# Fitting a minibinder to VapC

This site on VapC, a tRNA(fMet)-specific endonuclease from an unclassified member of the Acidobacteriota, mixes greasy side chains with arginines and glutamates. A binder has to cover the former without stranding the latter away from water or a partner.

The target sequence: MSRALVLDTNVLVSAALKPESDLARIVEKVLLRQAPLYVCPSIVAEYREVLNRPKFRPKGLPPAWLPRLLQVAFHEPEPAPWPLEGLDPDDLVFLGLAKATGAVLVTGNLGHFPEAIREGVVVYTPGEYLKISA

The starting binder, 69 residues long: QEGAKMKDLSPEQQDTVININAVALMRVGMSKKSPEKVLKESLEKFKKMLDPKQAAVLKKLYREYIAAQ

Here is the predicted structure of the unmutated complex.
Amino acid sequence: MSRALVLDTNVLVSAALKPESDLARIVEKVLLRQAPLYVCPSIVAEYREVLNRPKFRPKGLPPAWLPRLLQVAFHEPEPAPWPLEGLDPDDLVFLGLAKATGAVLVTGNLGHFPEAIREGVVVYTPGEYLKISA
Amino acid sequence: QEGAKMKDLSPEQQDTVININAVALMRVGMSKKSPEKVLKESLEKFKKMLDPKQAAVLKKLYREYIAAQ
Repeated sequence: MSRALVLDTNVLVSAALKPESDLARIVEKVLLRQAPLYVCPSIVAEYREVLNRPKFRPKGLPPAWLPRLLQVAFHEPEPAPWPLEGLDPDDLVFLGLAKATGAVLVTGNLGHFPEAIREGVVVYTPGEYLKISA
Repeated sequence: QEGAKMKDLSPEQQDTVININAVALMRVGMSKKSPEKVLKESLEKFKKMLDPKQAAVLKKLYREYIAAQ
């Protein structure tokens, strides 16, 4: 069983658009119940909103696997507001959920989650996550 | 086991088959290989996760997918 994770929305977008990516491998692990994925109401709403944007429709999004991913995921209550400011307030919920569950946060862009605001949450790139999950 | 249907599986058995099918179809959409080749590889890759009834149901799902293309 791989370490439990919270996924930045951009990892799902990239997995849907870049089939040979490390991000697609992570989605497969979650679908197979080999890695527990945590979500909360605002994150589910964001996944659905972003993956349903009209600009992605010609690229075949939303991916057919999204409903199944959300069905296998562990649904948690909305986490407490994060005590520190980030670059984008919408990103803070991912830290909040990861902290509340003890999960790692996986993102393709570490710059969205500067070390100074992590408060002990472990943040990995997809490649780093797969390396520890072998 | 050739006649096994999804309804003949326990909920836990169905879950495993449905999840493997989701991964296989994700791989079909992502691959330059033919759907038939990708789905055959999926059966080999995941056979240790499947009992004979589950494998029969998954093979049927794959045949139905290919026929609908």

Every structure and binding outcome here was computed rather than measured. At each step, a script mutated the incumbent, the best binder so far.

At the start, the binder's first helix ran from target Arg33 and Arg68, across Leu31 and Leu32, toward the target's Pro19 loop. Its second helix also reached target Leu32.

## The ends of the interface and the helices behind it

Step 1, Asp15→Glu + Met30→Trp, brought a loss of predicted affinity. On the binder's first helix, Glu15 preserved the salt bridges to target Arg33 and Arg68. In the following loop, tryptophan touched target Pro19, as methionine had, and added Glu20. These contacts did not explain the loss.

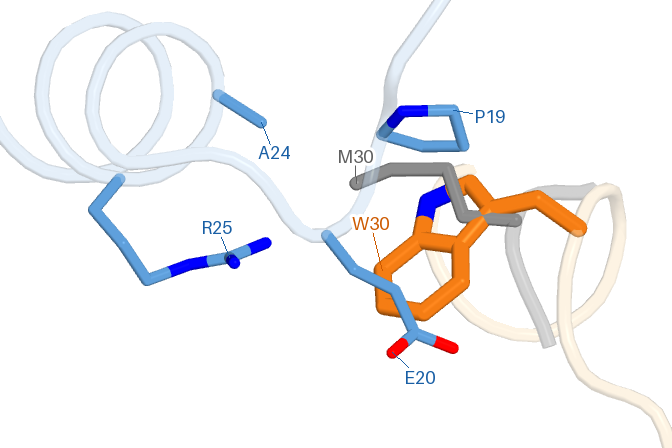
Met30→Trp near target Pro19, Glu20, Ala24 and Arg25, with the old side chain gray, the new one orange and target residues blue. The close-ups each come from a single predicted structure, whose polar contacts are dashed; the text goes by what most predictions agree on, which may be fewer bonds.

In step 2, Val38→Ile + Gln54→Met seemed to enhance predicted affinity greatly, and the variant became the incumbent. These positions, on the second and third helices, made no lasting target contact before or after. Elsewhere, binder Ala22 settled against target Leu31 and Arg68, and binder Leu25 against target Ala64, while binder Arg27 lost its salt bridge to target Glu28. Altered packing within the binder may have adjusted how its first helix lay.

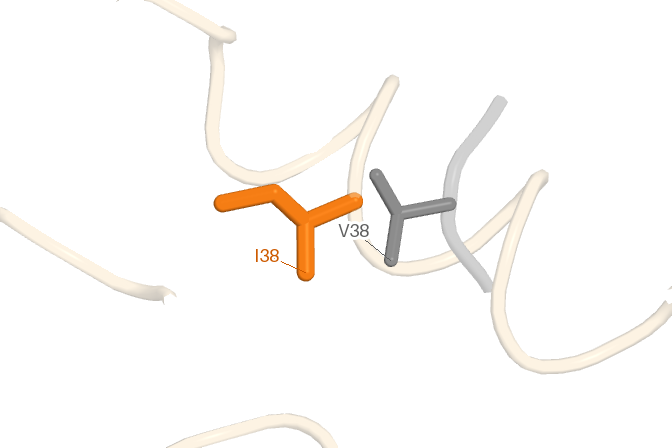
Val38→Ile, with no target residue close enough to draw.

Step 3, Asp15→Glu + Met30→Ile, left modelled binding about the same, so the incumbent stayed. Glutamate again stood in for aspartate at the target arginines, while isoleucine kept methionine's contact with target Pro19 but missed Gly60.

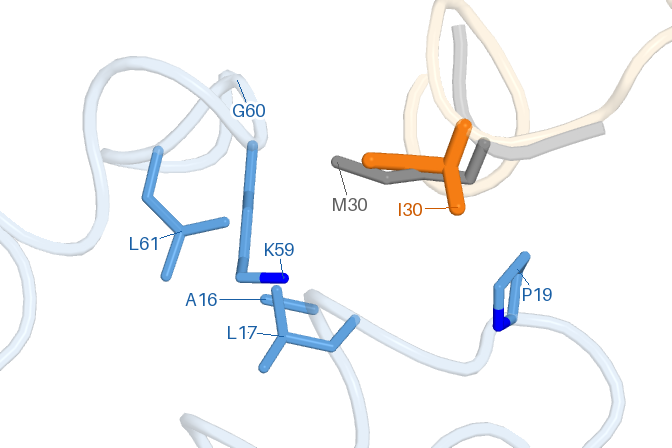
Met30→Ile near target Leu17, Pro19 and Gly60.

## Around the target's arginines and leucines

With Asp15→Asn + Leu25→Phe in step 4, predicted binding moved sharply downward. Asparagine is aspartate's size but neutral, and it only grazed target Arg33 and Arg68. Phenylalanine kept leucine's contact with target Ala64, so the missing salt bridges were the likelier cause.

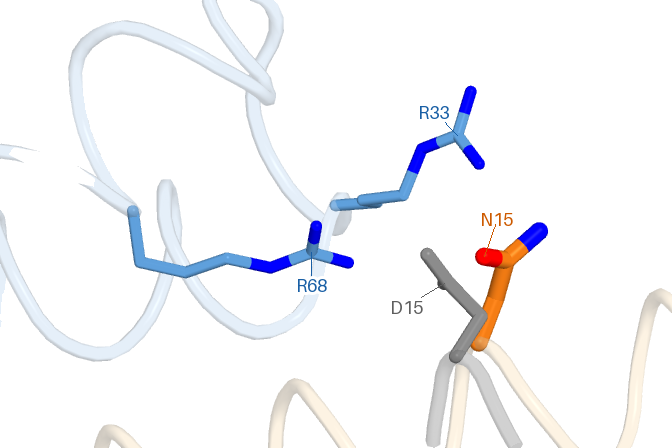
Asp15→Asn beside target Arg33 and Arg68.

Compared with the incumbent, step 5's Asn19→Leu + Ile20→Val showed a large loss of predicted affinity, and the binder could not be placed reliably. Its Asn19 had rested against target Leu31 and Leu32, hydrogen bonding to the Leu31 backbone and to Arg68, whereas its Ile20 had only brushed Leu32. Leucine's side chain cannot make those bonds, which plausibly mattered.

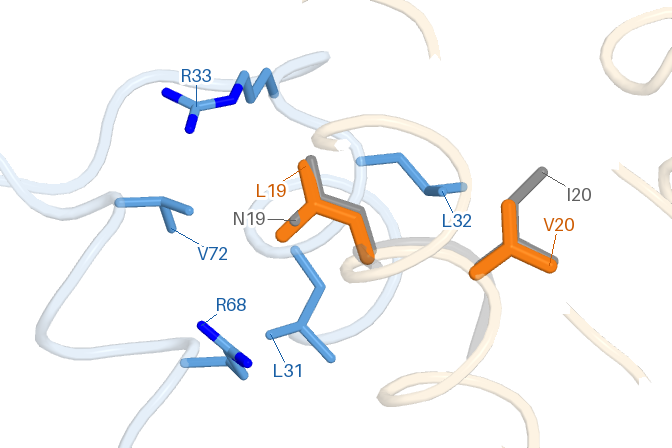
Asn19→Leu + Ile20→Val near target Leu31, Leu32 and Arg68.

## The supporting helices and the N-terminus

Step 6, Lys45→Glu + Tyr65→Ile, gave a predicted loss of affinity. The charge reversal on the second helix removed a salt bridge to target Glu28, and isoleucine on the third lost tyrosine's contact with target Ala64. Binder Leu25 also left Ala64. Binder Arg27 regained its bridge to target Glu28, apparently without compensating.

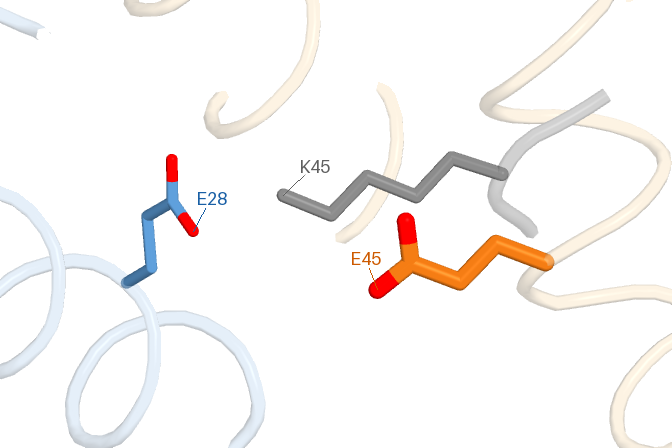
Lys45→Glu beside target Glu28.

In step 7, Ile18→Val + Phe46→Tyr appeared to diminish computed affinity. Valine still leaned on target Arg68, and tyrosine kept phenylalanine's contact with target Leu32 while adding a hydrogen bond to Glu28. The contacts gave no clear reason, though a new hydrogen bond need not repay the cost of taking a hydroxyl out of water.

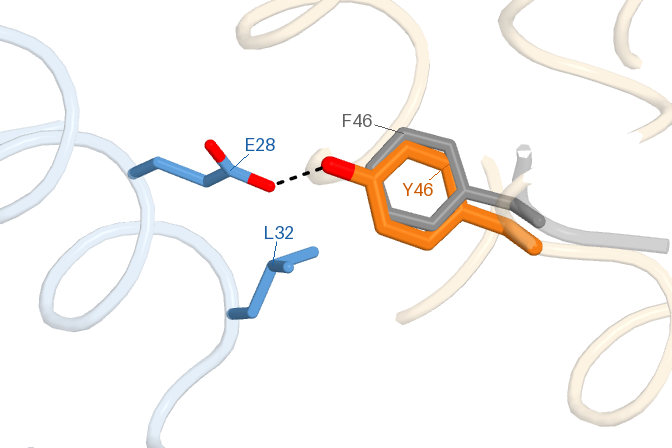
Phe46→Tyr beside target Glu28 and Leu32.

Step 8, Gln1→Asn + Lys60→Arg, strengthened predicted binding, and both mutations were carried forward. Neither the binder's first residue nor position 60, on its third helix, steadily touched the target in either form, leaving the gain unexplained.

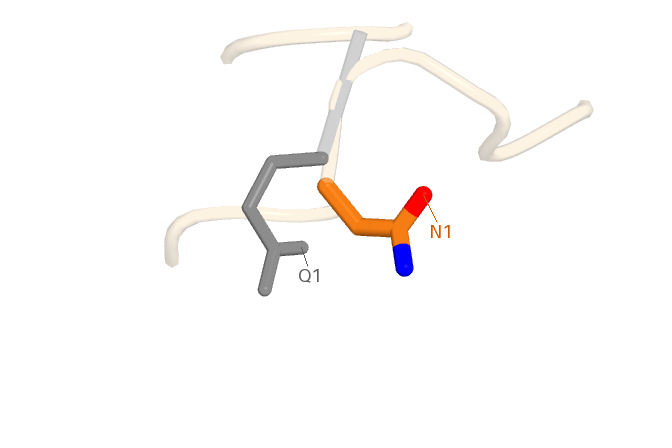
Gln1→Asn, with no target residue near enough to show.

For step 9, Asn1→Gln + Met54→Gln, the predicted direction was steeply downward. Neither position engaged the target, yet binder Ala22 and Leu25 lost the contacts acquired in step 2, although Ile38 remained. That suggested Met54 supported the interface indirectly, but the accompanying reversion prevented a clean assignment.

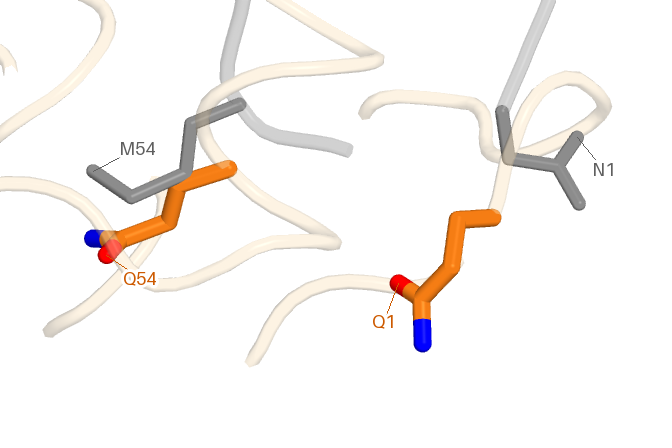
Asn1→Gln + Met54→Gln, with no target residue within drawing range.

## Along the first helix

Against the incumbent, step 10's Asp15→Tyr + Ile20→Leu showed a large drop in computed affinity, with no dependable bound arrangement. Binder Ile20 had scarcely met target Leu32, so suspicion fell mainly on putting a bulky, neutral ring where a carboxylate had paired with the target arginines.

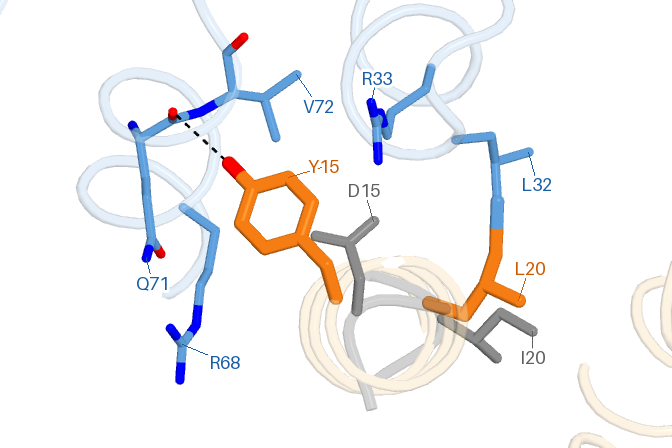
Asp15→Tyr + Ile20→Leu near target Leu32, Arg33 and Arg68.

Step 11, Asp15→Asn + Leu25→Ala, produced a large predicted loss. The salt bridges to target Arg33 and Arg68 vanished again, and alanine fell short of target Ala64. Binder Asn15 had now fared badly with both a larger and a smaller residue at 25, strengthening the case for a negative charge.

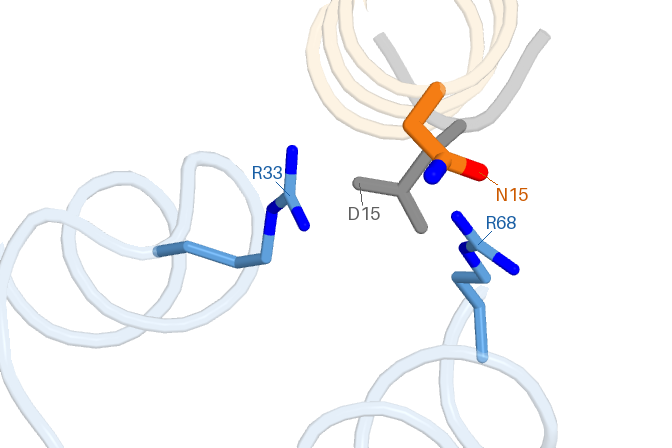
Asp15→Asn with target Arg33 and Arg68.

In step 12, Leu25→Phe + Met26→Gln seemed to cut modelled affinity severely. Binder Met26 had nestled among target Ala24, Val27, Glu28, Leu31 and Trp65. Glutamine kept Trp65 but otherwise turned to target Pro63 and hydrogen bonded to the backbones of Ala16 and Ala64, while phenylalanine only skimmed Ala64. A polar amide probably suited methionine's largely hydrophobic pocket poorly.

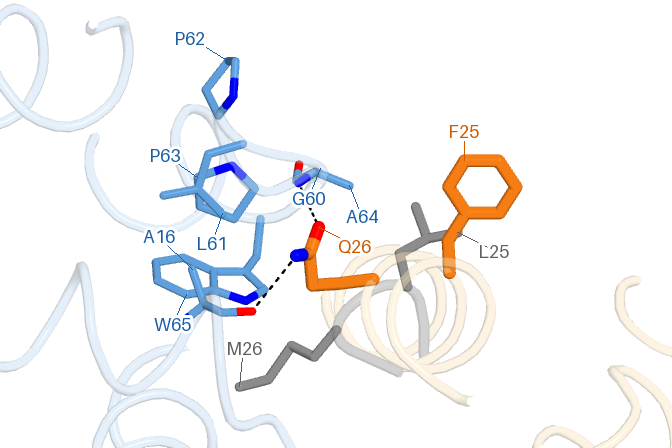
Leu25→Phe + Met26→Gln near target Ala16, Pro63, Ala64 and Trp65.

Step 13, Ile18→Ala + Ile20→Arg, greatly weakened predicted binding. Alanine still touched target Arg68, and arginine lay more fully against target Leu32 than isoleucine had. However, binder Met26 lost target Ala24, and binder Arg27 switched from its partner in the incumbent, target Glu20, to Glu28. A smaller surface at 18 or a shifted helix might have been responsible.

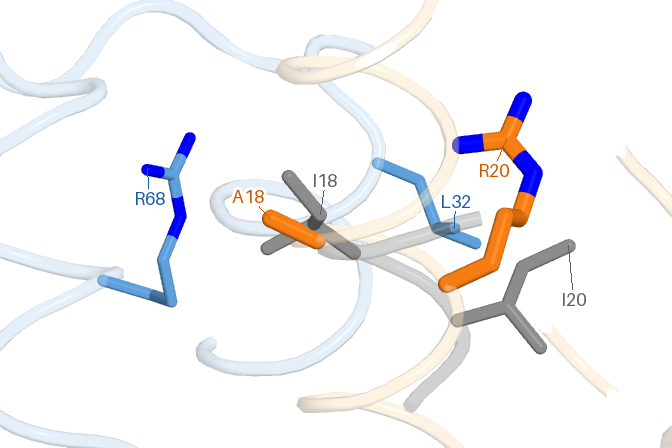
Ile18→Ala + Ile20→Arg beside target Leu32 and Arg68.

## The target's Pro19 loop and the neighboring pocket

With Asn21→His + Arg27→Phe in step 14, predicted binding moved upward, giving a new incumbent. Position 21 made no steady target contact either way. Phenylalanine traded arginine's salt bridge with target Glu20 for packing against Pro19 and Glu20, and binder Lys33 took over the bridge. Binder Met30 also exchanged target Gly60 for Leu17. Aromatic rings sit well against proline, so the pair may have added nonpolar contact while keeping the charge paired.

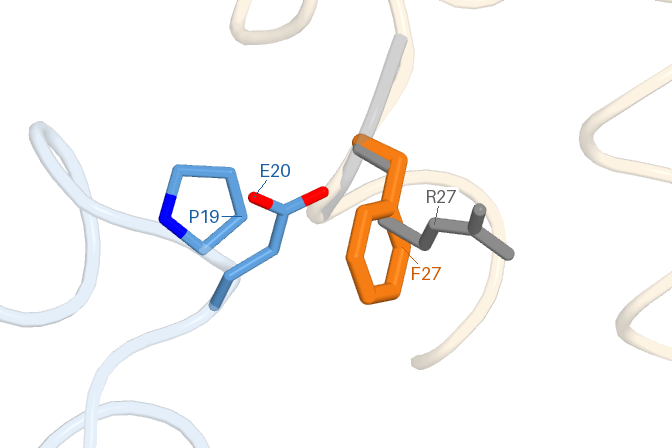
Arg27→Phe beside target Pro19 and Glu20.

Relative to that incumbent, step 15's Met26→Arg + Phe46→Trp showed a large loss of predicted affinity, and its placement was uncertain. Methionine had occupied the pocket by target Val27 and Trp65, and phenylalanine had covered target Leu32. Burying a charge, crowding in a larger ring, or both could have disrupted the fit.

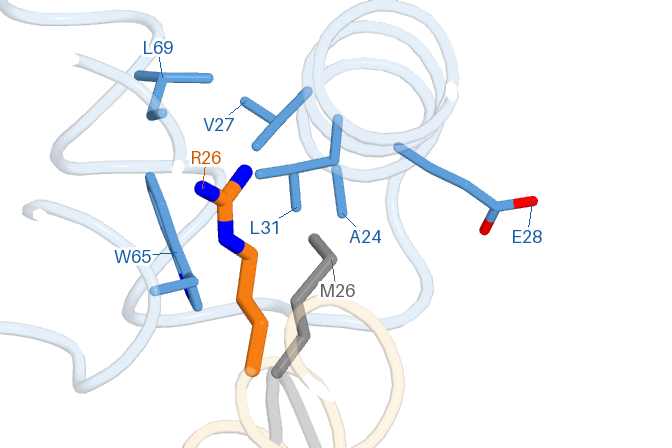
Met26→Arg, laid onto the earlier design's pose, among target Ala24, Val27, Glu28, Leu31 and Trp65.

Step 16, Asp15→Glu + Met26→Ile, came out near parity in predicted affinity and was not kept. Glutamate maintained the bridges to the target arginines. Isoleucine retained target Glu28 and Trp65 and exchanged Ala24 and Val27 for Pro19. Preserving charge and hydrophobicity apparently allowed some freedom of shape.

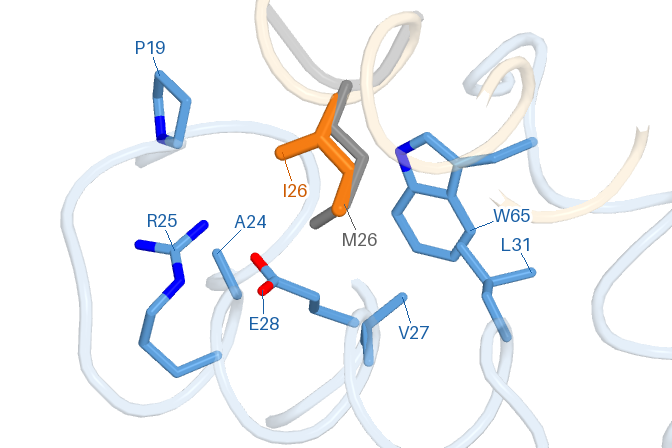
Met26→Ile near target Pro19, Ala24, Val27, Glu28 and Trp65.

## Either side of the target's Leu32

In step 17, Lys45→Tyr + Met49→Ala seemed to reduce computed affinity sharply, and no trustworthy complex emerged. Lysine had paired with target Glu28, while methionine, also on the second helix, had lightly touched Leu32. As in step 6, losing the positive charge was a plausible cause, though neither step isolated it.

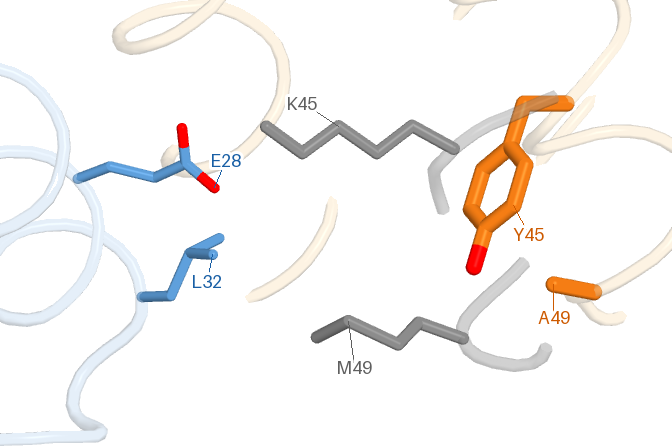
Lys45→Tyr + Met49→Ala, laid onto the earlier design's pose, beside target Glu28 and Leu32.

Step 18, Asn19→Tyr + Met49→Gln, greatly weakened modelled binding. Tyrosine lay against target Leu31, Arg33 and Val72 but lacked asparagine's hydrogen bonds, and glutamine lost methionine's faint contact with target Leu32. Binder Asp15 also lost its bridge to target Arg68, suggesting that the ring disturbed the neighboring polar network.

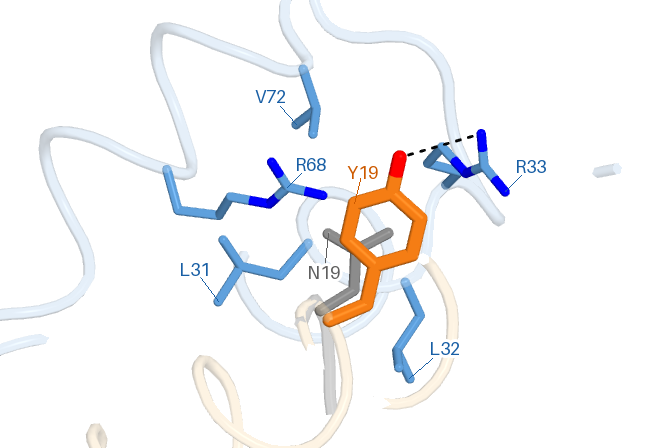
Asn19→Tyr among target Leu31, Leu32, Arg33, Arg68 and Val72.

## The whole interface

The best design came from step 14 and carried Gln1→Asn + Asn21→His + Arg27→Phe + Val38→Ile + Gln54→Met + Lys60→Arg. It was predicted to bind far better than the starting design, with a confidently modelled interface.

Its sequence: NEGAKMKDLSPEQQDTVINIHAVALMFVGMSKKSPEKILKESLEKFKKMLDPKMAAVLKRLYREYIAAQ

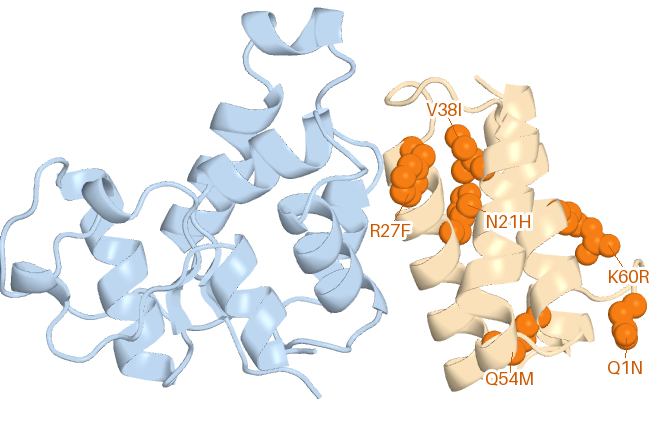
The final complex, with the target pale blue, the binder pale orange and side chains that differ from the start as orange spheres.

At the target's arginines, the predictions favor an acid at binder position 15 and a compact amide at 19, where asparagine can hydrogen bond to target Arg68 and the Leu31 backbone. Across the middle, they favor a nonpolar binder face of Ile18, Ala22, Val23, Leu25 and Phe46, with methionine or isoleucine at 26 beside target Trp65. Binder Phe27 and Met30 cover the target's Pro19 loop, while binder Lys33 and Lys45 pair with target Glu20 and Glu28. Supporting residues such as binder Met54 also appear worth keeping.

Because the mutations came in pairs, warnings about single positions remain inferences. Still, the predictions argue against neutralizing binder position 15, placing a bulky hydrophobe at 19, making 26 polar or charged, shrinking 18, or removing the positive charge at 45.